The target is a PPC domain-containing protein from Halobacteria, and the sequence used may be one domain of it. The site is a group of strands, with neighboring helices and loops, that mixes aromatic and charged side chains.

Target sequence: MEYREVNTTRKLLVRLRDGEELRAGIERAVDDAGADAGWFVGFGGLRNATLWFYDQEERRYDDRTFDEPLELTLCIGNVASVDGNTFAHTHVTVSDMRGNSVGGHLESAEAFVGEIYVELFEDAVERRSEATPVLETESWRSAAIDADPTAHEATGLTLNHTGSGDD

Starting antibody Fv: VH: QVQLQESGPGLVKPSETLSLTCAVSGYSIGDDDLWGWIRQPPGKGLEWIGSIFNGEFTNYNPSLKSRVTISVDTSKNQFSLKLSSVTAADTAVYYCAGGLFDGRVLFNWGQGTLVTVSS VL: QSVLTQPPSVSAAPGQKVTISCSGSSSNIGTFFVSWYQQLPGTAPKLLIYDNRKRRSGIPDRFSGSKSGTSATLGITGLQTGDEADYYCGTPARKGRIVFGGGTKLEIK

The two are predicted to dock like this:
């Protein structure tokens, strides 16, 4: 188990408009606020979504695309710096008009509407694997607080694809 | 300063197995990371061969799938490519690359190594 | 036969601008984010743009990317002779795959 202390003084209430890509819209809002890191939660409606997960038994990556109106009942994740750019690592739960629900790691989604609450962190948070090829985690350690650089390695690695919303 | 370096024989006989290793420095393999092999026949474009995510989960180009194995040796911080039953059509510059699984982005590439399949 | 279609070549004079197109389908560009790679003569590919429009650190803002539907575009303004290279689009495809365009040779007059 690893952890670090974060401090937040700024919050955003973000409204995503029809046609905006969900992850990119969150990233743009954080960029416009002049911040590099945060945590978010929200809801809304989507025109489509692509989710992915690791099939641990088949030892491969799988994805699923839902090309239909969806209720975004949960949108949750963090924003960190990747190669000098903000990156919103996002997990969602979506529902179709019949009430079938599926959740997973978000690859992409087109918003119909979104309402996202963001807590901005005072210091940058670097994702270790996106700094990966460049190892930017050292700048995060020196810029934020004295903490173990591996404290945030759990972002986005483990997904469970239910398959219940197959179209 | 993550650096990738391909190594392996530059000449392989037809019907044999092409075997390459990519040494990774400045980063420890197997932590939310994507590592891949891409090839480029002389004068041609890029062809993705396959990748391995988080040191464990593999995906392969369906046109090569039956001939390809990608694996990781975490004790040496290396990943490898084996391509079996090679022909002259497998002559190419072979690149290893690493990056972000989200979006399957290849941030860093090795310099490439030419592998010639010839008698 | 690349999965993504790019023009074989484009040309322009120094100081001008150029766009390079990349056409795909709903199973790749229509669903996933696009990256662009530059390959200078005799060198390995280098990431320019990822997630449709994010510039790799150190890439100047005269390089830009965009996506619409199943097509993507790399824009380069203020062309310099050092921009003469092959340019590849790349993107995920379904089932954990990566696909590339056939490449576009940019010739500077």
């Amino acid at each position: 188990m690893e952890y670090r202390e974060v401090n937040t003084t700024r919050k955003l209430l973000v409204r995503l408009r029809d046609g905006e890509e969900l992850r990119a819209g969150i990233e743009r809002a954080v960029d416009d606020a002049g911040a590099d890191a945060g945590w978010f939660v929200g809801f809304g409606g989507l025109r489509n979504a692509t989710l992915w997960f690791y099939d641990q038994e088949e030892r491969r990556y799988d994805d699923r695309t839902f090309d239909e109106p969806l209720e975004l009942t949960l949108c949750i994740g963090n924003v960190a710096s990747v190669d000098g750019n903000t990156f919103a690592h996002t997990h969602v739960t979506v529902s179709d008009m019949r009430g079938n629900s599926v959740g997973g790691h978000l690859e992409s989604a087109e918003a119909f509407v979104g309402e996202i609450y963001v807590e901005l962190f005072e210091d940058a948070v670097e994702r270790r694997s996106e700094a990966t090829p460049v190892l930017e985690t050292e700048s995060w350690r020196s810029a934020a607080i004295d903490a173990d650089p591996t404290a945030h390695e759990a972002t986005g690695l483990t997904l469970n694809h239910t398959g219940s919303g197959d179209d | 300063q993550v650096q990738l370096q391909e190594s392996g024989p530059g000449l392989v006989k037809p019907s044999e197995t092409l075997s390459l290793t990519c040494a990774v420095s400045g980063y420890s393999i197997g932590d939310d990371d994507l590592w891949g092999w891409i090839r480029q026949p002389p004068g041609k474009g890029l062809e993705w061969i396959g990748s391995i995510f988080n040191g464990e989960f593999t995906n392969y180009n369906p046109s090569l799938k039956s001939r390809v194995t990608i694996s990781v040796d975490t004790s040496k911080n290396q990943f490898s490519l084996k391509l079996s039953s090679v022909t002259a059509a497998d002559t190419a510059v072979y690149y290893c690359a690493g990056g972000l699984f989200d979006g399957r982005v290849l941030f860093n590439w090795g310099q490439g190594t030419l592998v010639t399949v010839s008698s | 036969q690349s999965v993504l279609t790019q023009p074989p070549s484009v040309s322009a004079a120094p100081g001008q601008k150029v766009t390079i197109s990349c056409s795909g389908s709903s199973s790749n560009i229509g669903t996933f984010f696009v990256s662009w790679y530059q390959q200078l003569p005799g060198t390995a590919p280098k990431l320019l743009i990822y997630d449709n429009r994010k510039r790799r650190s150190g890439i100047p803002d005269r390089f830009s990317g965009s996506k619409s539907g199943t097509s993507a575009t790399l824009g380069i303004t203020g062309l310099q002779t050092g921009d003469e290279a092959d340019y590849y689009c790349g993107t995920p495809a379904r089932k954990g795959r990566i696909v590339f365009g056939g490449g576009t040779k940019l010739e500077i007059k």

All structures and outcomes here are computed, and none has been measured. Binder residues are marked HC (heavy chain) or LC (light chain) and numbered sequentially along each chain; unmarked residues are the target's. Each variant is built on, and compared with, the current lead, initially the starting design.

With HC F53→L and LC R94→S, predicted binding is much stronger. HC F53 has no steady target contact, whereas leucine rests against Y54 and Y61, and HC L34 and HC N59 also reach Y61. LC position 94 stays peripheral. A better fit around the tyrosines may outweigh the lost salt bridge between HC R104 and E107, although neither substitution is tested alone. Both are carried forward.

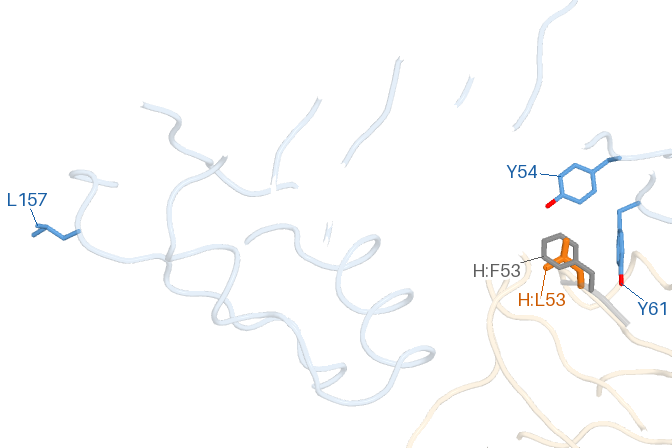
HC F53→L near Y54 and Y61, with the old side chain gray, the new one orange and target residues blue. Dashes in these pictures mark polar contacts in a single prediction; the description keeps to bonds found in a majority of the models.

HC W35→M, HC F57→T and LC S94→K give a poorer predicted binder. HC F57 in CDR-H2 lies across Y54, Q56, R59 and R60, while the smaller threonine reaches only R60 and Y61. The pose shifts and the backbone hydrogen bond from HC T58 to R59 disappears, which may matter more than the lysine's new contact with T65. HC position 35 has no steady contact in either form.

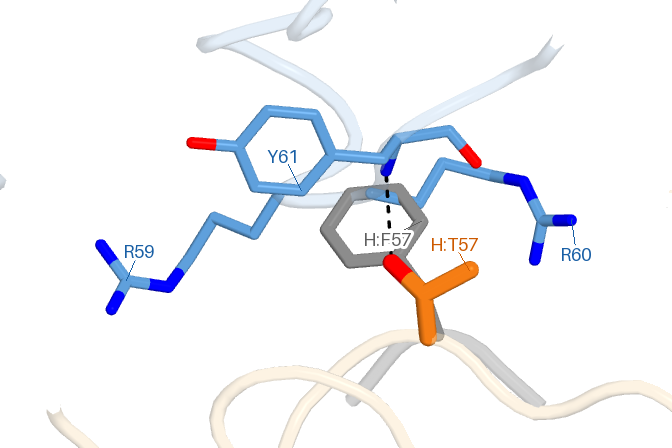
HC F57→T beside R59, R60 and Y61, with the old binder laid onto the new pose.

Combining HC F107→V with LC G96→T makes predicted binding much weaker. In the current lead, HC F107 touches D83 and the LC G96 backbone hydrogen-bonds to D63. The variant cannot be placed reliably, so the cause is uncertain, though a branched residue may disturb a loop shaped around glycine.

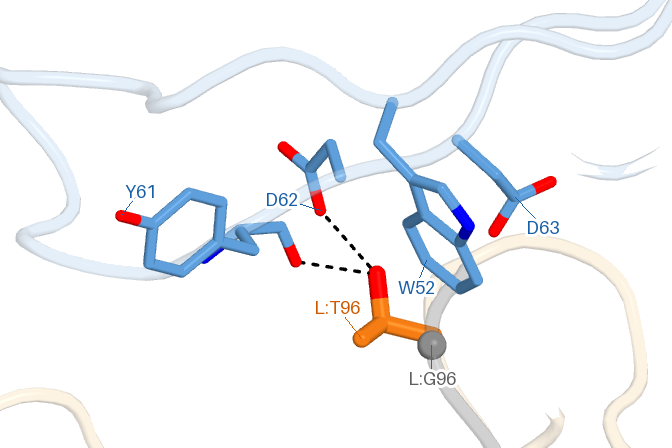
LC G96→T near Y61, D62 and D63.

The variant with HC D102→L, LC T31→S and LC F33→Y is a better predicted binder. Leucine gives up a hydrogen bond to H105 but offers F87 a nonpolar partner. In CDR-L1, tyrosine keeps the ring contacts with E21 and R23 and adds a hydrogen bond to E21, while serine preserves the contacts with T50 and S108. HC R104 also regains E107 in the shifted pose. Credit cannot be divided, and all three substitutions enter the current lead.

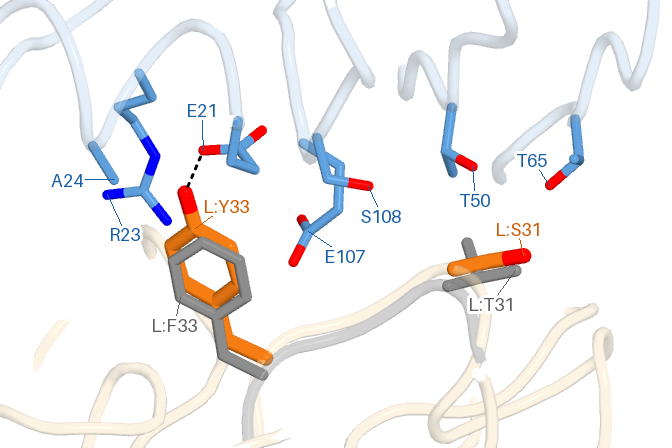
LC F33→Y and LC T31→S near E21, R23, T50 and S108.

Predicted binding is weaker with HC G103→L, HC F107→Y and LC S57→D. Leucine reaches F87, but tyrosine loses the phenylalanine's contact with P133. The aspartate keeps the backbone hydrogen bond to D83 while placing one negative charge beside another. That repulsion may contribute, as may the renewed loss of the E107 salt bridge.

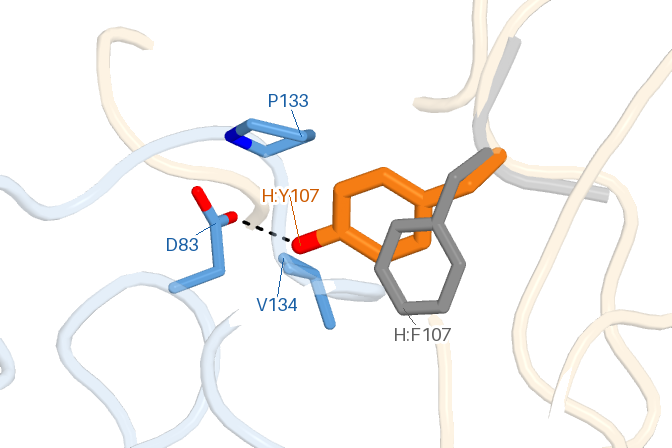
HC F107→Y near D83, P133 and V134.

HC D32→E, HC F57→G and LC K54→T yield a much poorer predicted binder, with no dependable pose. HC D32 only grazes Y54 in the current lead, so the other substitutions are likelier causes. Glycine removes the broad CDR-H2 ring contact, and threonine cannot reproduce the salt bridge from LC K54 to E27.

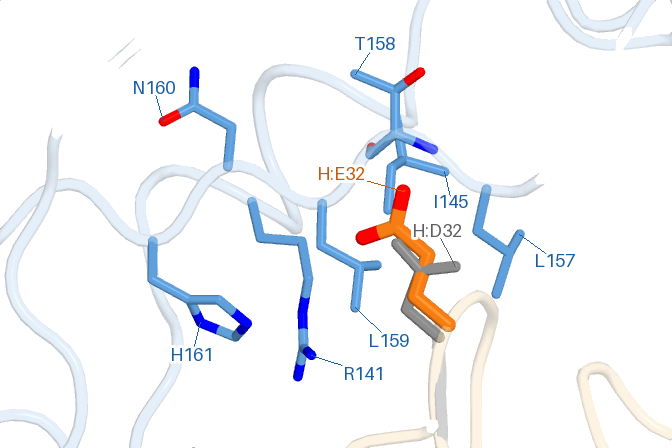
HC D32→E near R141, L157 and T158.

HC G26→L, HC L102→S and HC F107→M leave predicted binding essentially unchanged, and the current lead stays. HC position 26 remains out of steady contact, serine still meets F87, and methionine only brushes D83. The E107 salt bridge is lost as well. The contacts do not explain why these changes are tolerated.

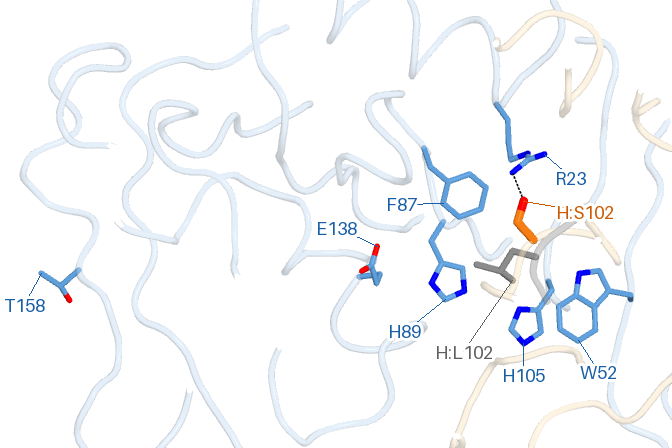
HC L102→S near W52, F87, H89 and H105.

For HC G98→F, LC R56→Y and LC K95→R, predicted binding is much weaker, and no reliable complex emerges. Tyrosine cannot form the salt bridge that LC R56 makes with D83. HC G98 has no steady target contact, but a ring there could crowd the base of CDR-H3. LC K95 binds D63 through its backbone, which arginine could in principle preserve.

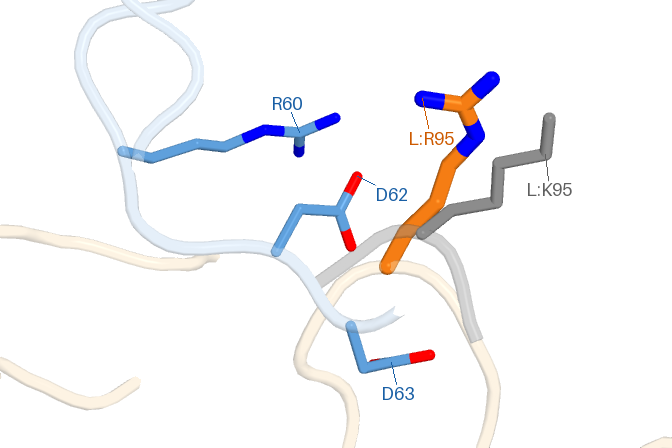
LC K95→R near R60, D62 and D63.

HC L53→I, HC F101→G and HC G103→M make predicted binding stronger. Isoleucine retains Y54 and Y61. Glycine surrenders the ring's contacts with W52 and Y61, but in the shifted pose HC L102 and HC R104 reach W52, and methionine lies against F87. Moving bulk along CDR-H3 plausibly lets the loop fit these aromatics better. The three substitutions are carried forward together.

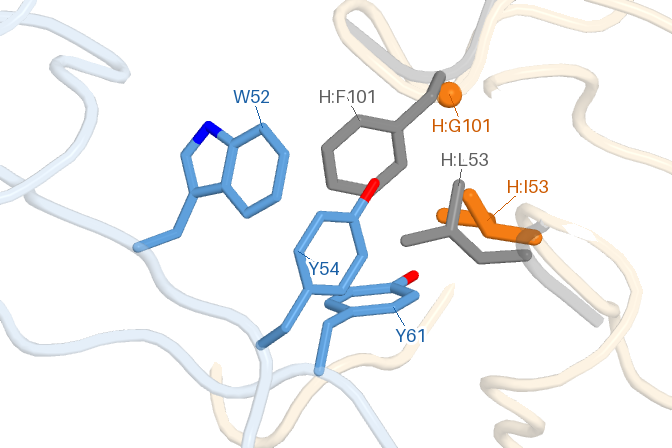
HC L53→I and HC F101→G beside W52, Y54 and Y61.

The pair HC G26→L and LC K54→V produces a poorer predicted binder. Valine still touches N85 but loses the lysine's salt bridge to E27 and its hydrogen bond to the T86 backbone, and LC Y50 lets go of D83. HC L26 finds no steady partner. This edge of the site appears to suit a long, positively charged side chain.

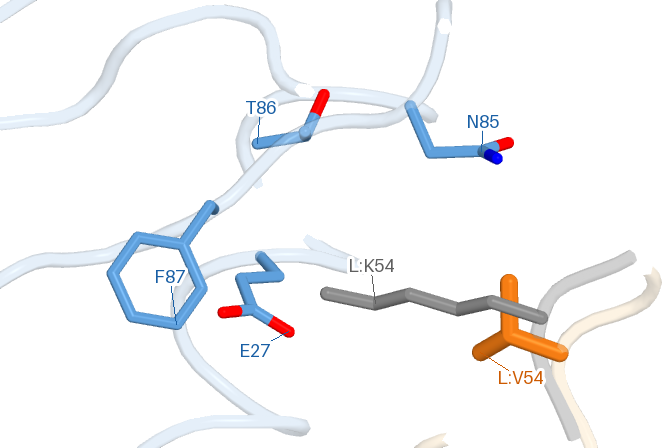
LC K54→V near E27, N85 and T86.

With HC M103→I and HC R104→F, predicted binding becomes much weaker. Isoleucine keeps F87, but phenylalanine retains only W52, whereas arginine lies along both W52 and Y61 and pairs its charge with E107. CDR-H2 also loses contacts with Y54, Q56 and Y61 as the pose moves, suggesting that the disturbance spreads beyond CDR-H3.

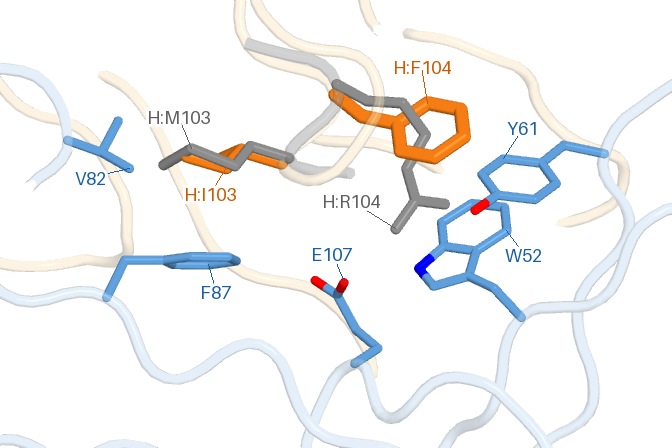
HC R104→F and HC M103→I near W52, Y61, F87 and E107.

HC Y27→K, HC D32→L and HC G99→R result in a much poorer predicted binder. In the current lead, HC Y27 rests on P133 and HC D32 hydrogen-bonds to S142. Both interactions disappear, and all three new side chains make only glancing contact. HC N59 also parts from Y61, consistent with a less snugly seated heavy chain.

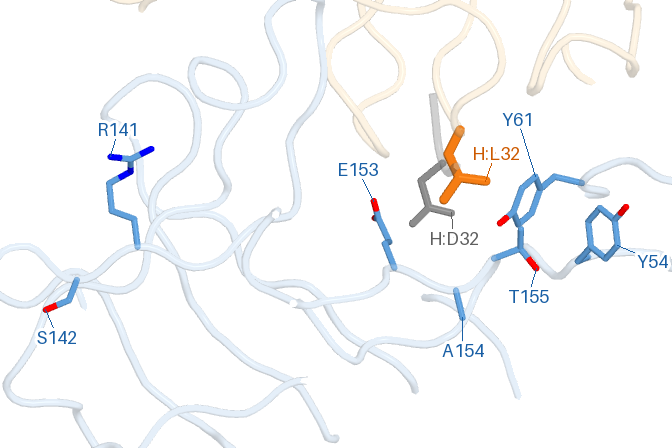
HC D32→L near Y54, Y61, R141 and S142.

Predicted binding is weaker for HC S28→L, HC F57→Y and HC F107→R. Tyrosine preserves the ring's contacts and adds D55, arginine forms a salt bridge with D83, and HC position 28 stays off the interface. Although HC V2 loses P133, the contacts offer no clear explanation.

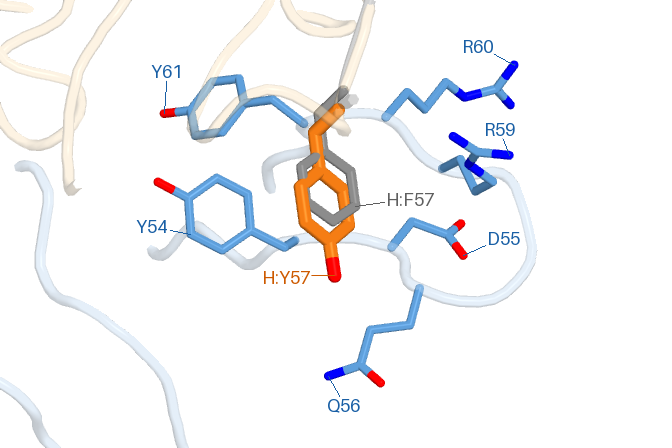
HC F57→Y beside Y54, D55, Q56, R59 and R60.

A variant carrying HC G26→L, HC Y27→F and HC F57→S is a poorer predicted binder. Serine keeps only R60 of the ring's partners, and the backbone hydrogen bond to R59 is lost, as it is with threonine. This suggests that the ring helps hold CDR-H2 against the strand. HC F27 trades P133 for R128 and T132, while HC L26 makes no steady contact.

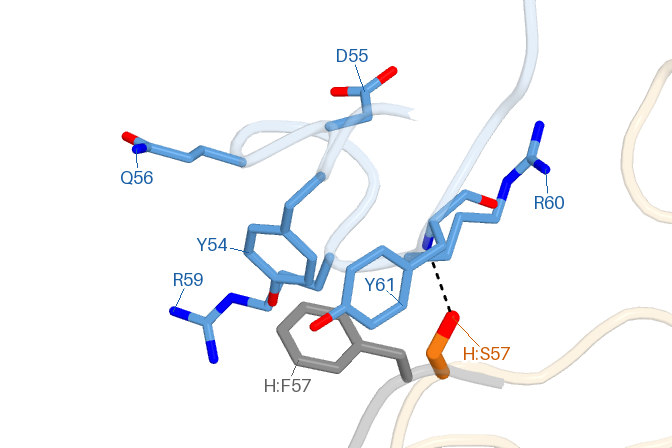
HC F57→S beside Y54, Q56, R59 and R60.

HC T58→S together with HC G99→R gives weaker predicted binding. Serine keeps the backbone hydrogen bond to R59, and arginine finds no steady partner. The pose shifts and HC V2 leaves P133. Replacing glycine may strain CDR-H3, but the contacts alone do not settle the cause.

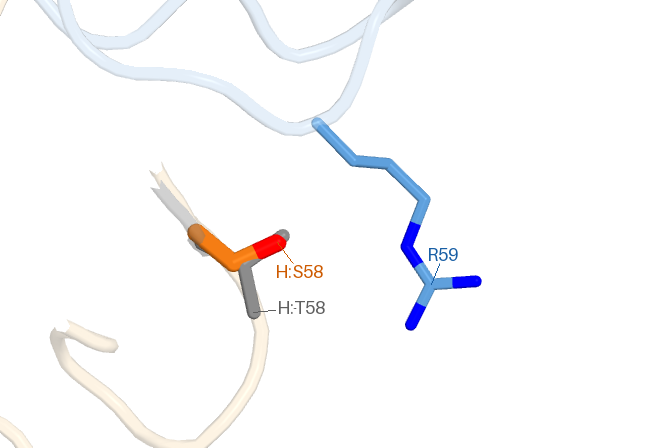
HC T58→S beside R59.

HC D32→M, HC R104→Q and LC F32→N make a much poorer predicted binder. Methionine loses the S142 hydrogen bond, and neutral glutamine keeps Y61 but not W52 or E107. Asparagine makes only faint contacts where the LC F32 ring covers T50, D63 and E107. Each substitution thins the interface, so the cost may be shared.

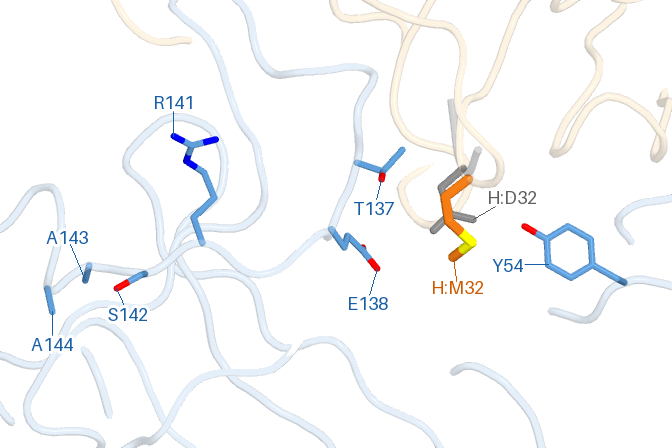
HC D32→M near Y54, R141 and S142.

With HC E56→W and HC L102→Y, predicted binding is about the same, and the current lead is kept. Tryptophan exchanges a salt bridge with R59 for contact with Q56 while still touching R59. Tyrosine meets W52, F87 and H89 just as leucine does. The larger side chains appear to fit without adding much.

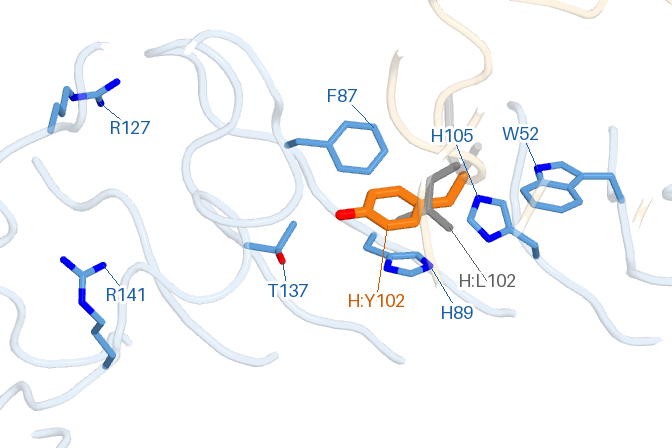
HC L102→Y near W52, F87 and H89.

The best design overall carries HC F53→I, HC F101→G, HC D102→L, HC G103→M, LC T31→S, LC F33→Y and LC R94→S. It is a much better predicted binder than the starting design, and its interface is modelled with confidence.

Final design: VH: QVQLQESGPGLVKPSETLSLTCAVSGYSIGDDDLWGWIRQPPGKGLEWIGSIINGEFTNYNPSLKSRVTISVDTSKNQFSLKLSSVTAADTAVYYCAGGLGLMRVLFNWGQGTLVTVSS VL: QSVLTQPPSVSAAPGQKVTISCSGSSSNIGSFYVSWYQQLPGTAPKLLIYDNRKRRSGIPDRFSGSKSGTSATLGITGLQTGDEADYYCGTPASKGRIVFGGGTKLEIK

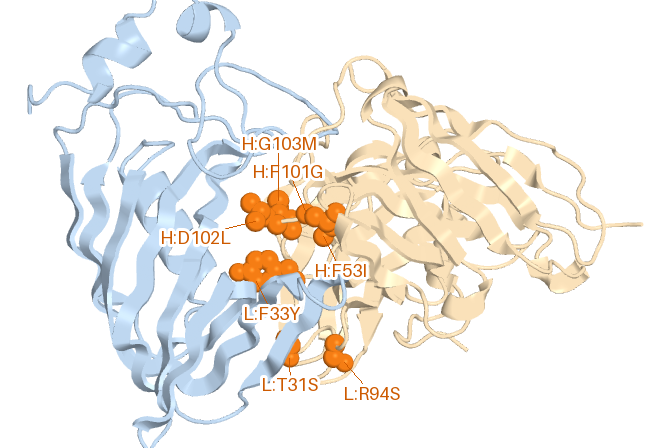
The final complex, with the target pale blue, the binder pale orange and side chains that differ from the start shown as orange spheres.

The predictions favor nonpolar cover for the target's aromatic residues, surrounded by matched polar contacts, although combined substitutions leave each position's role an inference. Y54 and Y61 suit a branched aliphatic residue at HC 53, with phenylalanine at HC 57 and the HC 58 backbone bonded to R59. W52 and F87 are served by HC L102 and HC M103 next to a glycine at HC 101, though HC 102 also tolerates serine or tyrosine in the combinations tried. Arginine at HC 104 spans W52, Y61 and E107.

Around this center, the favored arrangement has rings at LC 32 and LC 33, the latter with a hydroxyl for E21. Positive charges at LC 54 and LC 56 meet E27 and D83, and aspartate at HC 32 meets S142. The predictions argue against small residues at HC 57, neutral ones at HC 104 or LC 54, an acid beside D83, and bulk in place of glycine at HC 98, HC 99 or LC 96.